# Varying a nanobody against a Deinococcus acyl-CoA thioesterase

The nanobody covers a patch of β-strands and adjoining loops on an acyl-CoA thioesterase from Deinococcus. Charged side chains lie there among small nonpolar ones, beside a turn bearing two threonines.

Target sequence: MSRTLVVPPPAHPSAADGTTSCAPAATAEQLRLRRFSLRLTVQSAELDELGHVNNVVYLGWIEQVARAHAESVGAGFAEMSATGVVAVVRKHSLHYHRSALLGDEVEIQTQIETGGGLRAVRQNRIVNATTGELLVDGETEWVWINPQTGRPKRPPQELLSRFGY

Starting nanobody: EVQLVESGGGLVQPGGSLTLSCAASGFTDTDYVMAWYRQAPGKKRELVAGINAEGKTKYMDSVKGRFTISRDNAKNSVYLQMNSLRAEDTAVYYCAAIDIWDPDLTYWGQGTLVTVSS

The predicted pose of the binder on its target:
């Protein structure tokens, strides 16, 4: 059964990112590069003993969409590493609204809200792709590091531009 | 701007059937999730059925096997076939269009009344 569909999001105005002076407004193309989604069908192995999707599974989907996003813009792990940086998760925050059940089709959505520096914040949503109901929302804070030292390191501008920054 | 107009409501005896229609206009594409909600007197509005752009459907448990949602993308229309109607199906039925990337922005029709007399 297919686990993945890519649905390009429409461009939307975004909140100001809190960057200090001189940051220009994002173009429609830059906004499209900041968003990504996957579609999945809930499998039995993802359920807990109550028949609900295990809460840890949602976190796994959120990491999966972030990795798939990076791969889709040519900035997967190999490409990041070639520039001397990688992104690592500093924090996840999740709010569970409604359970997903066996056979539900879900859309895992991510949008980078702040980027262009040492940190990137993704806003994430998991929605029922058939009804539009919100299942989970939250955010992930990513930090760019030098993988050899573990210290924060700014990615090159070329890498940031692939994410619309 | 998306506009939704429901029709097809009315008075029906238990066990009877009705087809609700929702005509949508103002769409620039067909990527909206379409749904039927209902609100009985004194109750909260509840999801009855949803259908996405690819035609996948989901139903609330109490209507499974009795109700069928469908859409005709060429006509920008969504339908709810309601069979084996029961008194508890009495409600105002609303059509909704949900932009899945902005679910806070949901468009609603004005509703159509279905009365199942007992």
């Amino acid at each position: 059964m297919s686990r993945t569909l890519v649905v390009p999001p429409p461009a939307h105005p975004s909140a100001a990112d809190g960057t200090t002076s001189c940051a220009p407004a994002a173009t429609a193309e830059q906004l499209r590069l900041r968003r990504f989604s996957l579609r999945l069908t809930v499998q039995s192995a993802e359920l807990d003993e109550l028949g609900h999707v295990n809460n840890v599974v949602y976190l796994g989907w959120i990491e999966q969409v972030a990795r798939a996003h990076a791969e889709s813009v040519g900035a997967g792990f190999a490409e990041m590493s070639a520039t001397g940086v990688v992104a690592v998760v500093r924090k996840h925050s999740l709010h569970y609204h409604r359970s997903a059940l066996l056979g539900d089709e879900v859309e895992i959505q991510t949008q980078i809200e702040t980027g262009g520096g040492l940190r990137a914040v993704r806003q994430n949503r998991i929605v029922n792709a058939t009804t539009g109901e919100l299942l989970v929302d939250g955010e992930t804070e990513w930090v760019w590091i030098n993988p050899q030292t573990g210290r924060p390191k700014r990615p090159p501008q070329e890498l940031l531009s692939r994410f619309g920054y | 701007e998306v506009q939704l107009v429901e029709s097809g409501g009315g008075l029906v005896q238990p066990g009877g059937s009705l087809t609700l229609s929702c005509a949508a206009s103002g769409f620039t594409d067909t990527d909206y999730v379409m749904a039927w909600y209902r609100q009985a007197p004194g109750k909260k509005r509840e999801l009855v059925a949803g259908i996405n752009a690819e035609g996948k459907t989901k139903y609330m448990d109490s209507v499974k096997g009795r109700f069928t949602i469908s859409r005709d993308n060429a006509k920008n229309s969504v339908y709810l076939q309601m069979n084996s109607l029961r008194a508890e199906d009495t409600a105002v039925y609303y059509c909704a269009a949900i932009d899945i990337w902005d679910p806070d922005l949901t468009y609603w029709g004005q509703g159509t009344l279905v009365t199942v007399s007992s």

All structures and binding effects here come from computation rather than measurement. Numbering runs sequentially along each chain, not by an antibody scheme. Each step changes the template, the best nanobody so far, in its binding loops, CDR1 to CDR3.

## 1. Trp101→Thr

Problem: Trp101 in CDR3 rests against target Ser37. What does Trp101→Thr do?

Solution: Predicted affinity is about the same, and the template stays. Threonine only grazes target Glu107 and Gln109, and binder Lys58 loses contact with target Thr130. The large ring apparently contributes little in this setting.

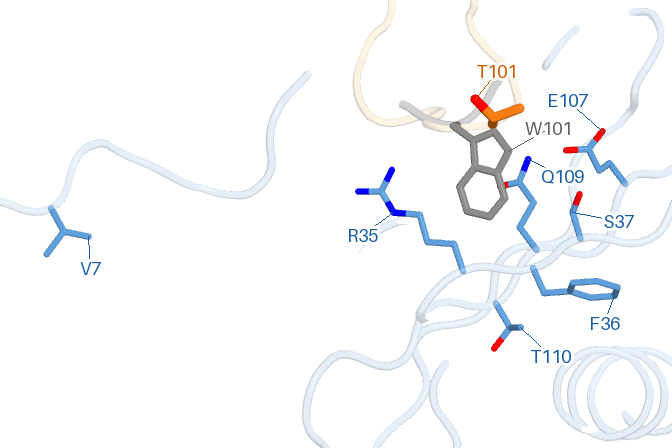
Trp101→Thr near target Ser37, Glu107 and Gln109, with the old side chain gray, the new one orange and target residues blue. In every panel, a dashed line is a polar contact in that particular model; the description keeps to bonds found in a majority of the models.

## 2. Val33→Gly + Asn52→Tyr + Asp99→Ser

Problem: Binder Val33 lies against target Thr130 and Thr131, while binder Asn52 skims target Arg39, Glu105, Ala129 and Thr130. Binder Asp99 has no lasting contact. How does Val33→Gly + Asn52→Tyr + Asp99→Ser fare?

Solution: Predicted affinity is far lower, so the changes are dropped. No reliable bound arrangement emerges. Lost valine packing or crowding by tyrosine could be responsible.

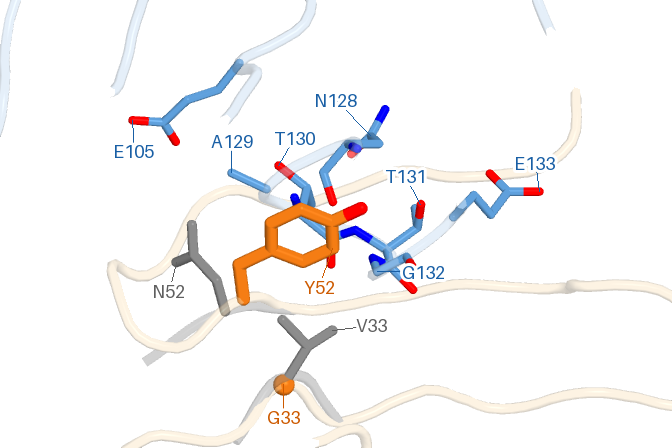
Asn52→Tyr + Val33→Gly overlaid on the template's pose, near target Glu105, Thr130 and Thr131.

## 3. Ile98→Val

Problem: Ile98 in CDR3 brushes target Thr131 and Gly132. Does trimming one carbon with Ile98→Val matter?

Solution: The template stays, as predicted affinity hardly moves. Valine settles against target Gly132, and binder Asp102 gains a salt bridge to target Arg125, but these contacts bring no evident benefit.

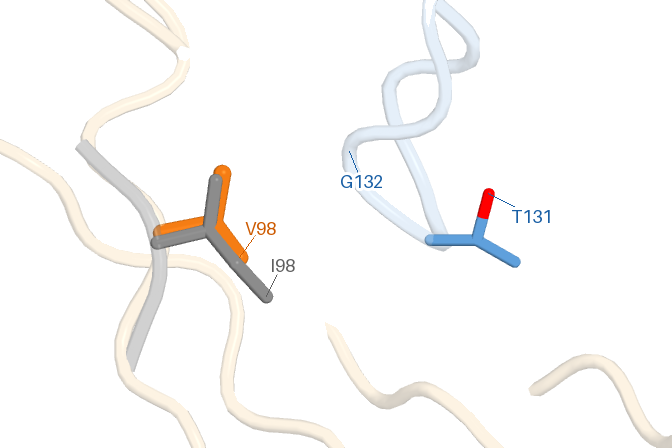
Ile98→Val beside target Thr131 and Gly132.

## 4. Trp101→Val

Problem: Binder Trp101 still leans on target Ser37. What follows from Trp101→Val?

Solution: This variant has lower predicted affinity and is set aside. Its placement is uncertain, so contacts cannot explain the result. Similarly sized threonine is tolerated, which suggests that lost bulk alone is not the cause.

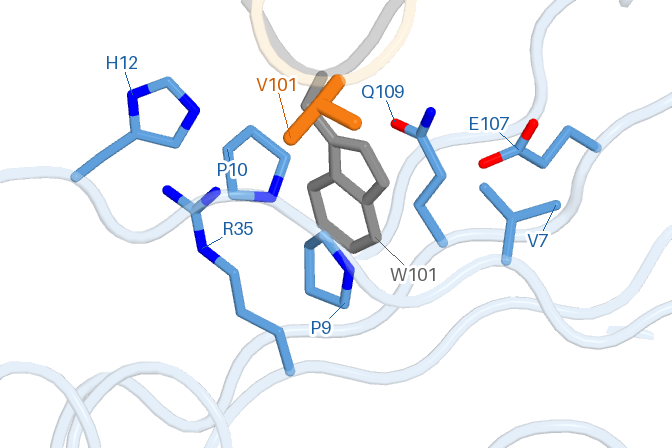
Trp101→Val overlaid on the template's pose, near target Arg35, Glu107 and Gln109.

## 5. Asp99→Ser

Problem: Asp99 in CDR3 has no regular partner on the target. What happens when Asp99→Ser removes its charge?

Solution: Predicted affinity is essentially unchanged, and the template keeps aspartate. Serine finds no partner either. The loss in step 2 therefore probably comes from the other changes.

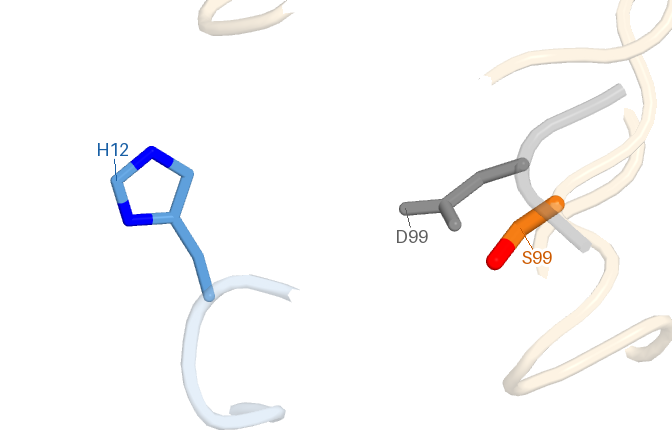
Asp99→Ser with target His12.

## 6. Val33→Trp + Gly50→Ala + Thr57→Ile

Problem: Binder Val33 sits against target Thr130 and Thr131. In CDR2, Gly50 grazes both and Thr57 only the first. What comes of Val33→Trp + Gly50→Ala + Thr57→Ile?

Solution: The trio gives much lower predicted affinity and is discarded. The nanobody cannot be placed reliably. All three changes add bulk near the same turn, so crowding is plausible, though none can be singled out.

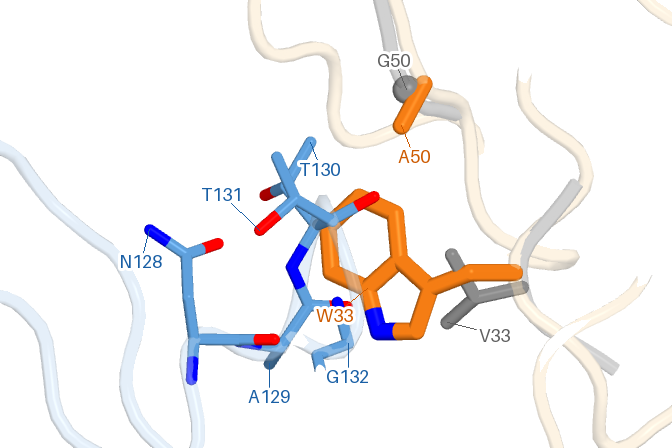
Val33→Trp + Gly50→Ala overlaid on the template's pose, near target Thr130 and Thr131.

## 7. Gly50→Tyr

Problem: Binder Gly50 lightly touches target Thr130 and Thr131. What is the effect of Gly50→Tyr?

Solution: Predicted affinity is far lower, and glycine stays. No dependable complex is modelled. Having no side chain, glycine probably leaves room for the target's turn, which a phenol ring would obstruct.

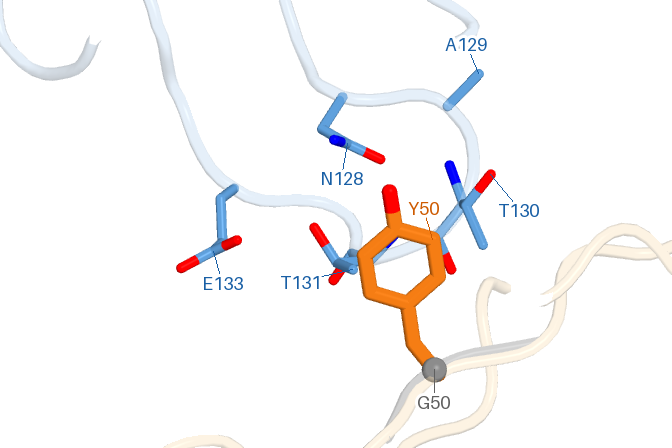
Gly50→Tyr overlaid on the template's pose, near target Ala129, Thr130 and Thr131.

## 8. Ile100→Leu

Problem: Ile100 in CDR3 contacts target Glu107, Val127 and Ala129, and its backbone hydrogen-bonds to target Gln109. Does moving a side-chain branch with Ile100→Leu make a difference?

Solution: Predicted affinity is higher, and this variant becomes the template. Leucine keeps the contacts with target Val127, Ala129 and Gln109, gives up packing against Glu107, and adds a hydrogen bond from its backbone to Arg125. Its shape may seat the loop better on this nonpolar spot.

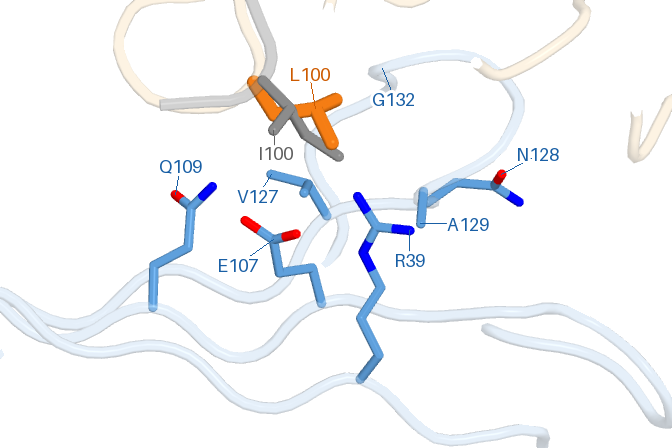
Ile100→Leu among target Glu107, Gln109, Val127 and Ala129.

## 9. Glu54→Tyr + Lys56→Asn + Leu100→Trp

Problem: Binder Glu54 lies near the like-charged target Glu105. Binder Lys56 touches that glutamate and hydrogen-bonds to the backbone of target Gly103, while binder Leu100 covers target Val127 and Ala129. How does Glu54→Tyr + Lys56→Asn + Leu100→Trp compare?

Solution: With far lower predicted affinity, it is not kept. Its binding geometry is unresolved. Tryptophan may be too large for the leucine's site, although the CDR2 changes could also contribute.

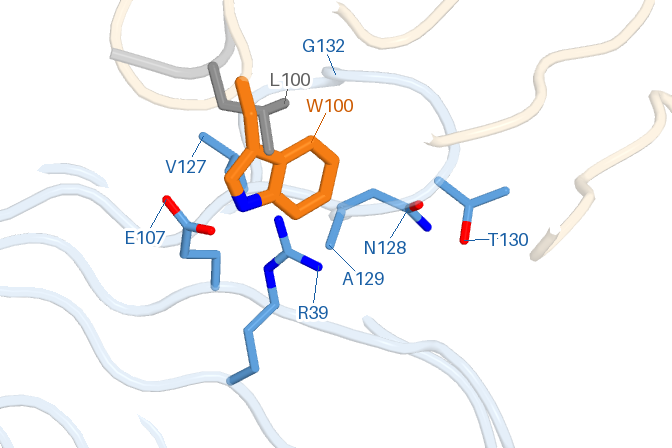
Leu100→Trp overlaid on the template's pose, near target Glu107, Val127 and Ala129.

## 10. Leu100→Gln

Problem: Binder Leu100 meets target Val127 and Ala129 with its side chain, and target Gln109 and Arg125 with its backbone. What does Leu100→Gln bring?

Solution: Leucine stays, because predicted affinity is much lower. The variant has no trustworthy placement. Glutamine is close in size but polar, so this spot seems to need a hydrocarbon side chain.

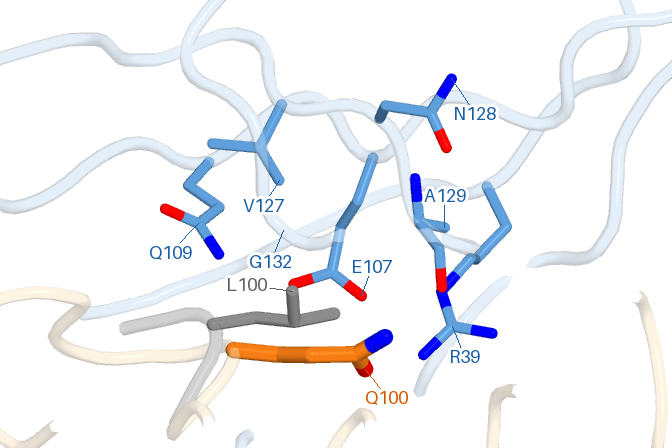
Leu100→Gln overlaid on the template's pose, near target Gln109, Val127 and Ala129.

## 11. Asp29→Pro + Gly50→Leu + Leu100→Tyr

Problem: Binder Asp29 makes no lasting contact, binder Gly50 skims target Thr130, and binder Leu100 rests on target Val127 and Ala129. What results from Asp29→Pro + Gly50→Leu + Leu100→Tyr?

Solution: Predicted affinity is far lower, and the template stands. How the variant would sit is unclear. Binder positions 50 and 100 are each sensitive when changed alone, so either may be responsible, and proline could also distort CDR1.

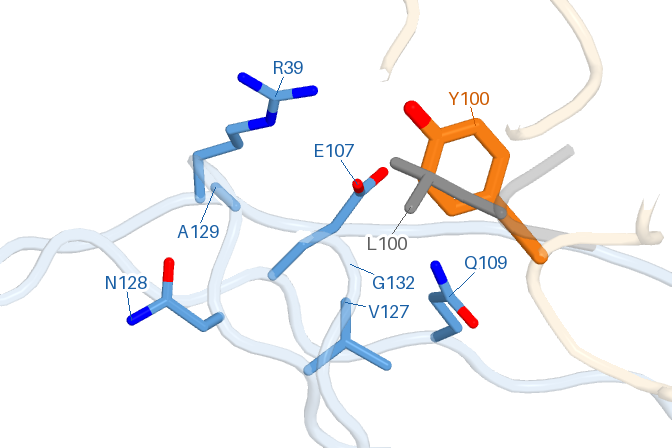
Leu100→Tyr with target Glu107, Val127 and Ala129.

## 12. Asp29→Phe

Problem: Asp29 in CDR1 does not consistently reach the target. How does Asp29→Phe fare?

Solution: Higher predicted affinity makes this the new template. Phenylalanine has no consistent target contact either, so the interface does not explain the gain. An effect on the shape of CDR1 is one possibility.

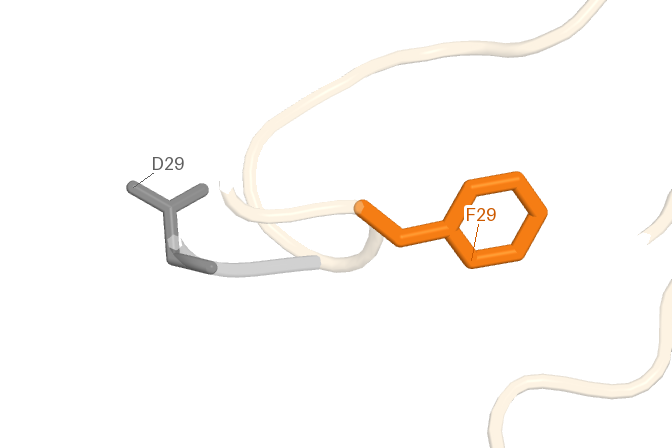
Asp29→Phe with the two binders overlaid and no target residue close enough to draw.

## 13. Lys56→Arg

Problem: In this template, binder Lys56 only brushes target Glu105 and Thr130. What does Lys56→Arg do?

Solution: Predicted affinity holds about level, and lysine remains. Arginine lies against target Glu105 and hydrogen-bonds to the backbone of target Gly103. Lysine makes the same contacts in other models, so the two positive residues appear interchangeable.

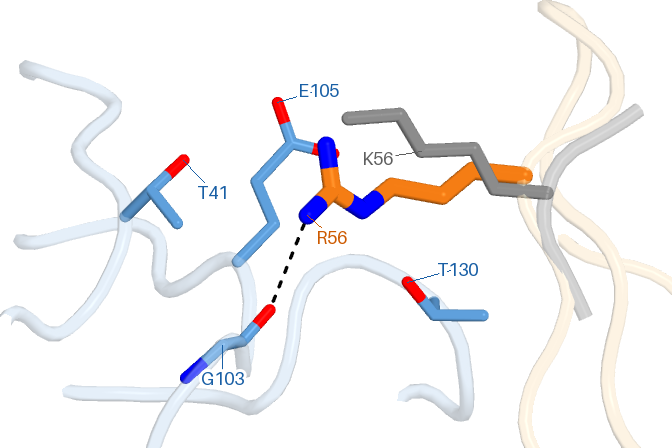
Lys56→Arg beside target Gly103, Glu105 and Thr130.

## 14. Asp99→Leu + Asp102→Tyr + Asp104→Glu

Problem: The binder's CDR3 aspartates 99, 102 and 104 all lack stable target contacts. What comes of Asp99→Leu + Asp102→Tyr + Asp104→Glu?

Solution: Predicted affinity is higher, and all three changes enter the template. Binder Leu99 meets target Pro10 and Pro13. Binder Tyr102 lies against both prolines and target His12, and hydrogen-bonds to the target's Pro10 backbone and Arg35. Binder Glu104 merely grazes that histidine.

Binder Trp101 gains contact with target Pro9 and Pro10 and a hydrogen bond to Ser37, but leaves Phe36. Binder Val33 loses target Thr130. Together, the changes probably help by engaging the proline-rich loop, whose rings suit nonpolar and aromatic partners.

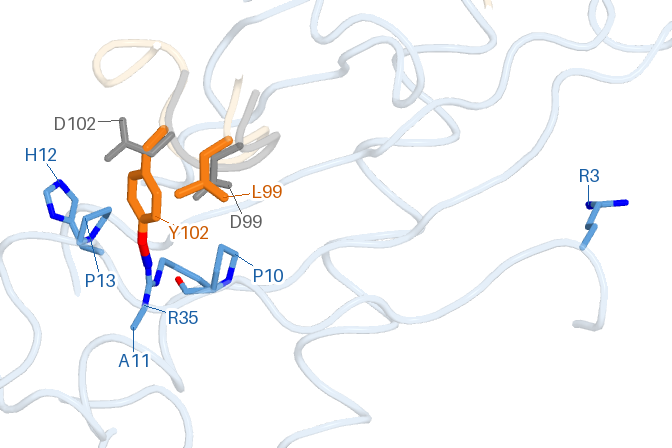
Asp102→Tyr + Asp99→Leu with target Pro10, His12, Pro13 and Arg35.

## 15. Tyr102→Ile

Problem: Binder Tyr102 engages target Pro10, His12, Pro13 and Arg35. What is the effect of Tyr102→Ile?

Solution: The variant's predicted affinity is far lower, so tyrosine stays. Isoleucine makes no lasting contact. Binder Leu99 loses both target prolines and binder Leu100 its bond to target Arg125, although binder Trp101 regains target Phe36. Tyrosine's ring and hydrogen bonds seem to hold much of CDR3 in place.

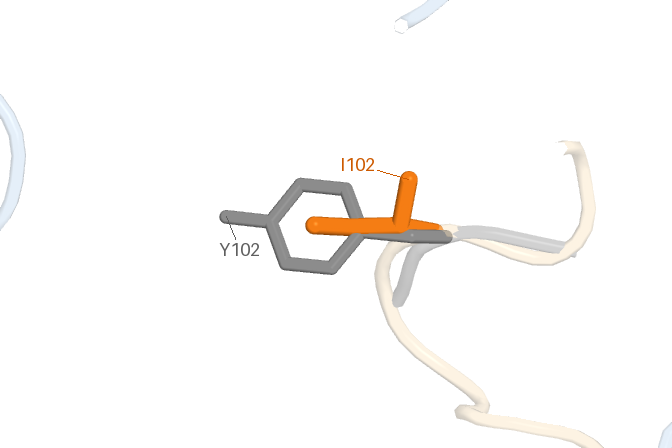
Tyr102→Ile with the two binders overlaid and no target residue near enough to draw.

## 16. Thr57→Ala

Problem: Thr57 in CDR2 makes glancing contact with target Thr130. Does Thr57→Ala matter?

Solution: There is little difference in predicted affinity, and the template is retained. Alanine touches the same residue just as lightly, suggesting that the binder's hydroxyl adds little here.

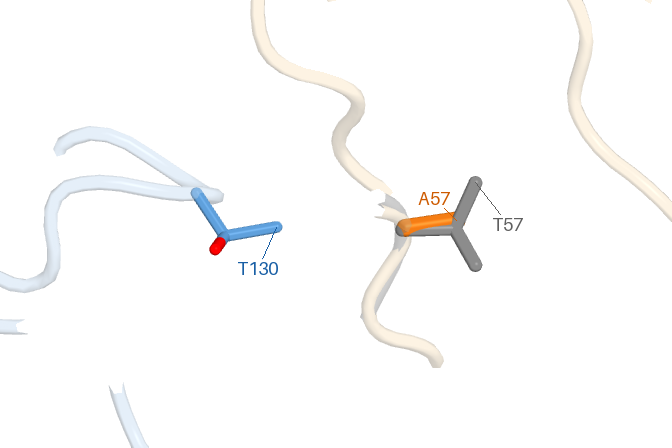
Thr57→Ala beside target Thr130.

## 17. Gly50→Gln

Problem: Binder Gly50 just reaches target Thr130 and Thr131. What happens with the flexible, polar side chain of Gly50→Gln?

Solution: Predicted affinity is much lower, and the change is dropped. No convincing bound position is found. Since glutamine and tyrosine fare alike despite different chemistry, lack of space is the likely cause.

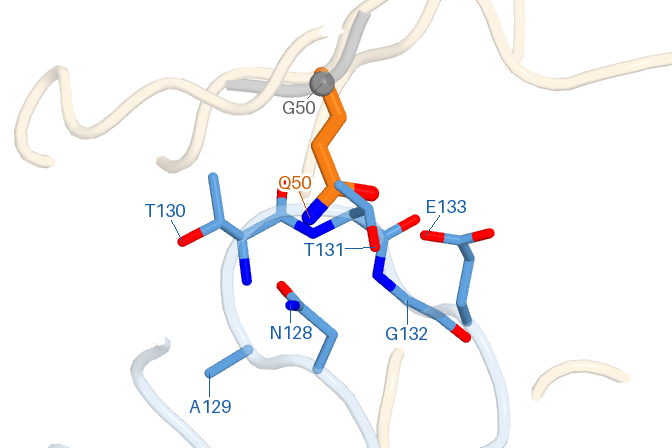
Gly50→Gln overlaid on the template's pose, near target Thr130, Thr131 and Gly132.

## What this target wants from a binder

The best design is the template from step 14, carrying Asp29→Phe + Asp99→Leu + Ile100→Leu + Asp102→Tyr + Asp104→Glu. Its predicted affinity is far higher than the starting nanobody's, and its interface is modelled with confidence.

Final nanobody: EVQLVESGGGLVQPGGSLTLSCAASGFTFTDYVMAWYRQAPGKKRELVAGINAEGKTKYMDSVKGRFTISRDNAKNSVYLQMNSLRAEDTAVYYCAAILLWYPELTYWGQGTLVTVSS

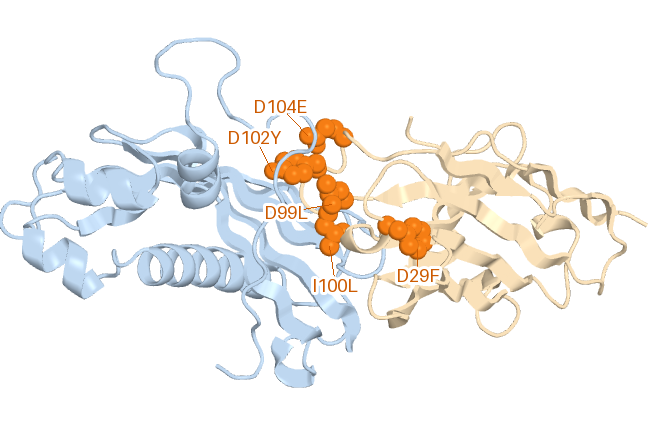
The whole final complex, with the target pale blue, the binder pale orange and side chains that differ from the start as orange spheres.

The predictions favor a CDR3 that spans the target's strands and proline-rich loop. Binder position 100 does best with leucine over target Val127 and Ala129, and binder position 102 with tyrosine, which offers both a flat ring and hydrogen bonding. Binder Leu99, Trp101 and Leu105 add contacts with the prolines, though their separate worth in this design is untested. Phenylalanine is favored over aspartate at binder position 29 for reasons the contacts do not show.

At the target's threonine turn, the predictions favor glycine at binder position 50. Binder Val33, Leu47 and Lys58 surround that turn, and the lysine also forms a salt bridge with target Asp104. Binder positions 56, 57 and 98 tolerate the modest changes tried.

The predictions argue against bulk at binder position 50, polar glutamine at 100, isoleucine at 102 and, less strongly, valine at 101. Large aromatics at 100 and changes to binder Val33 are also suspect, although they appear only alongside other changes.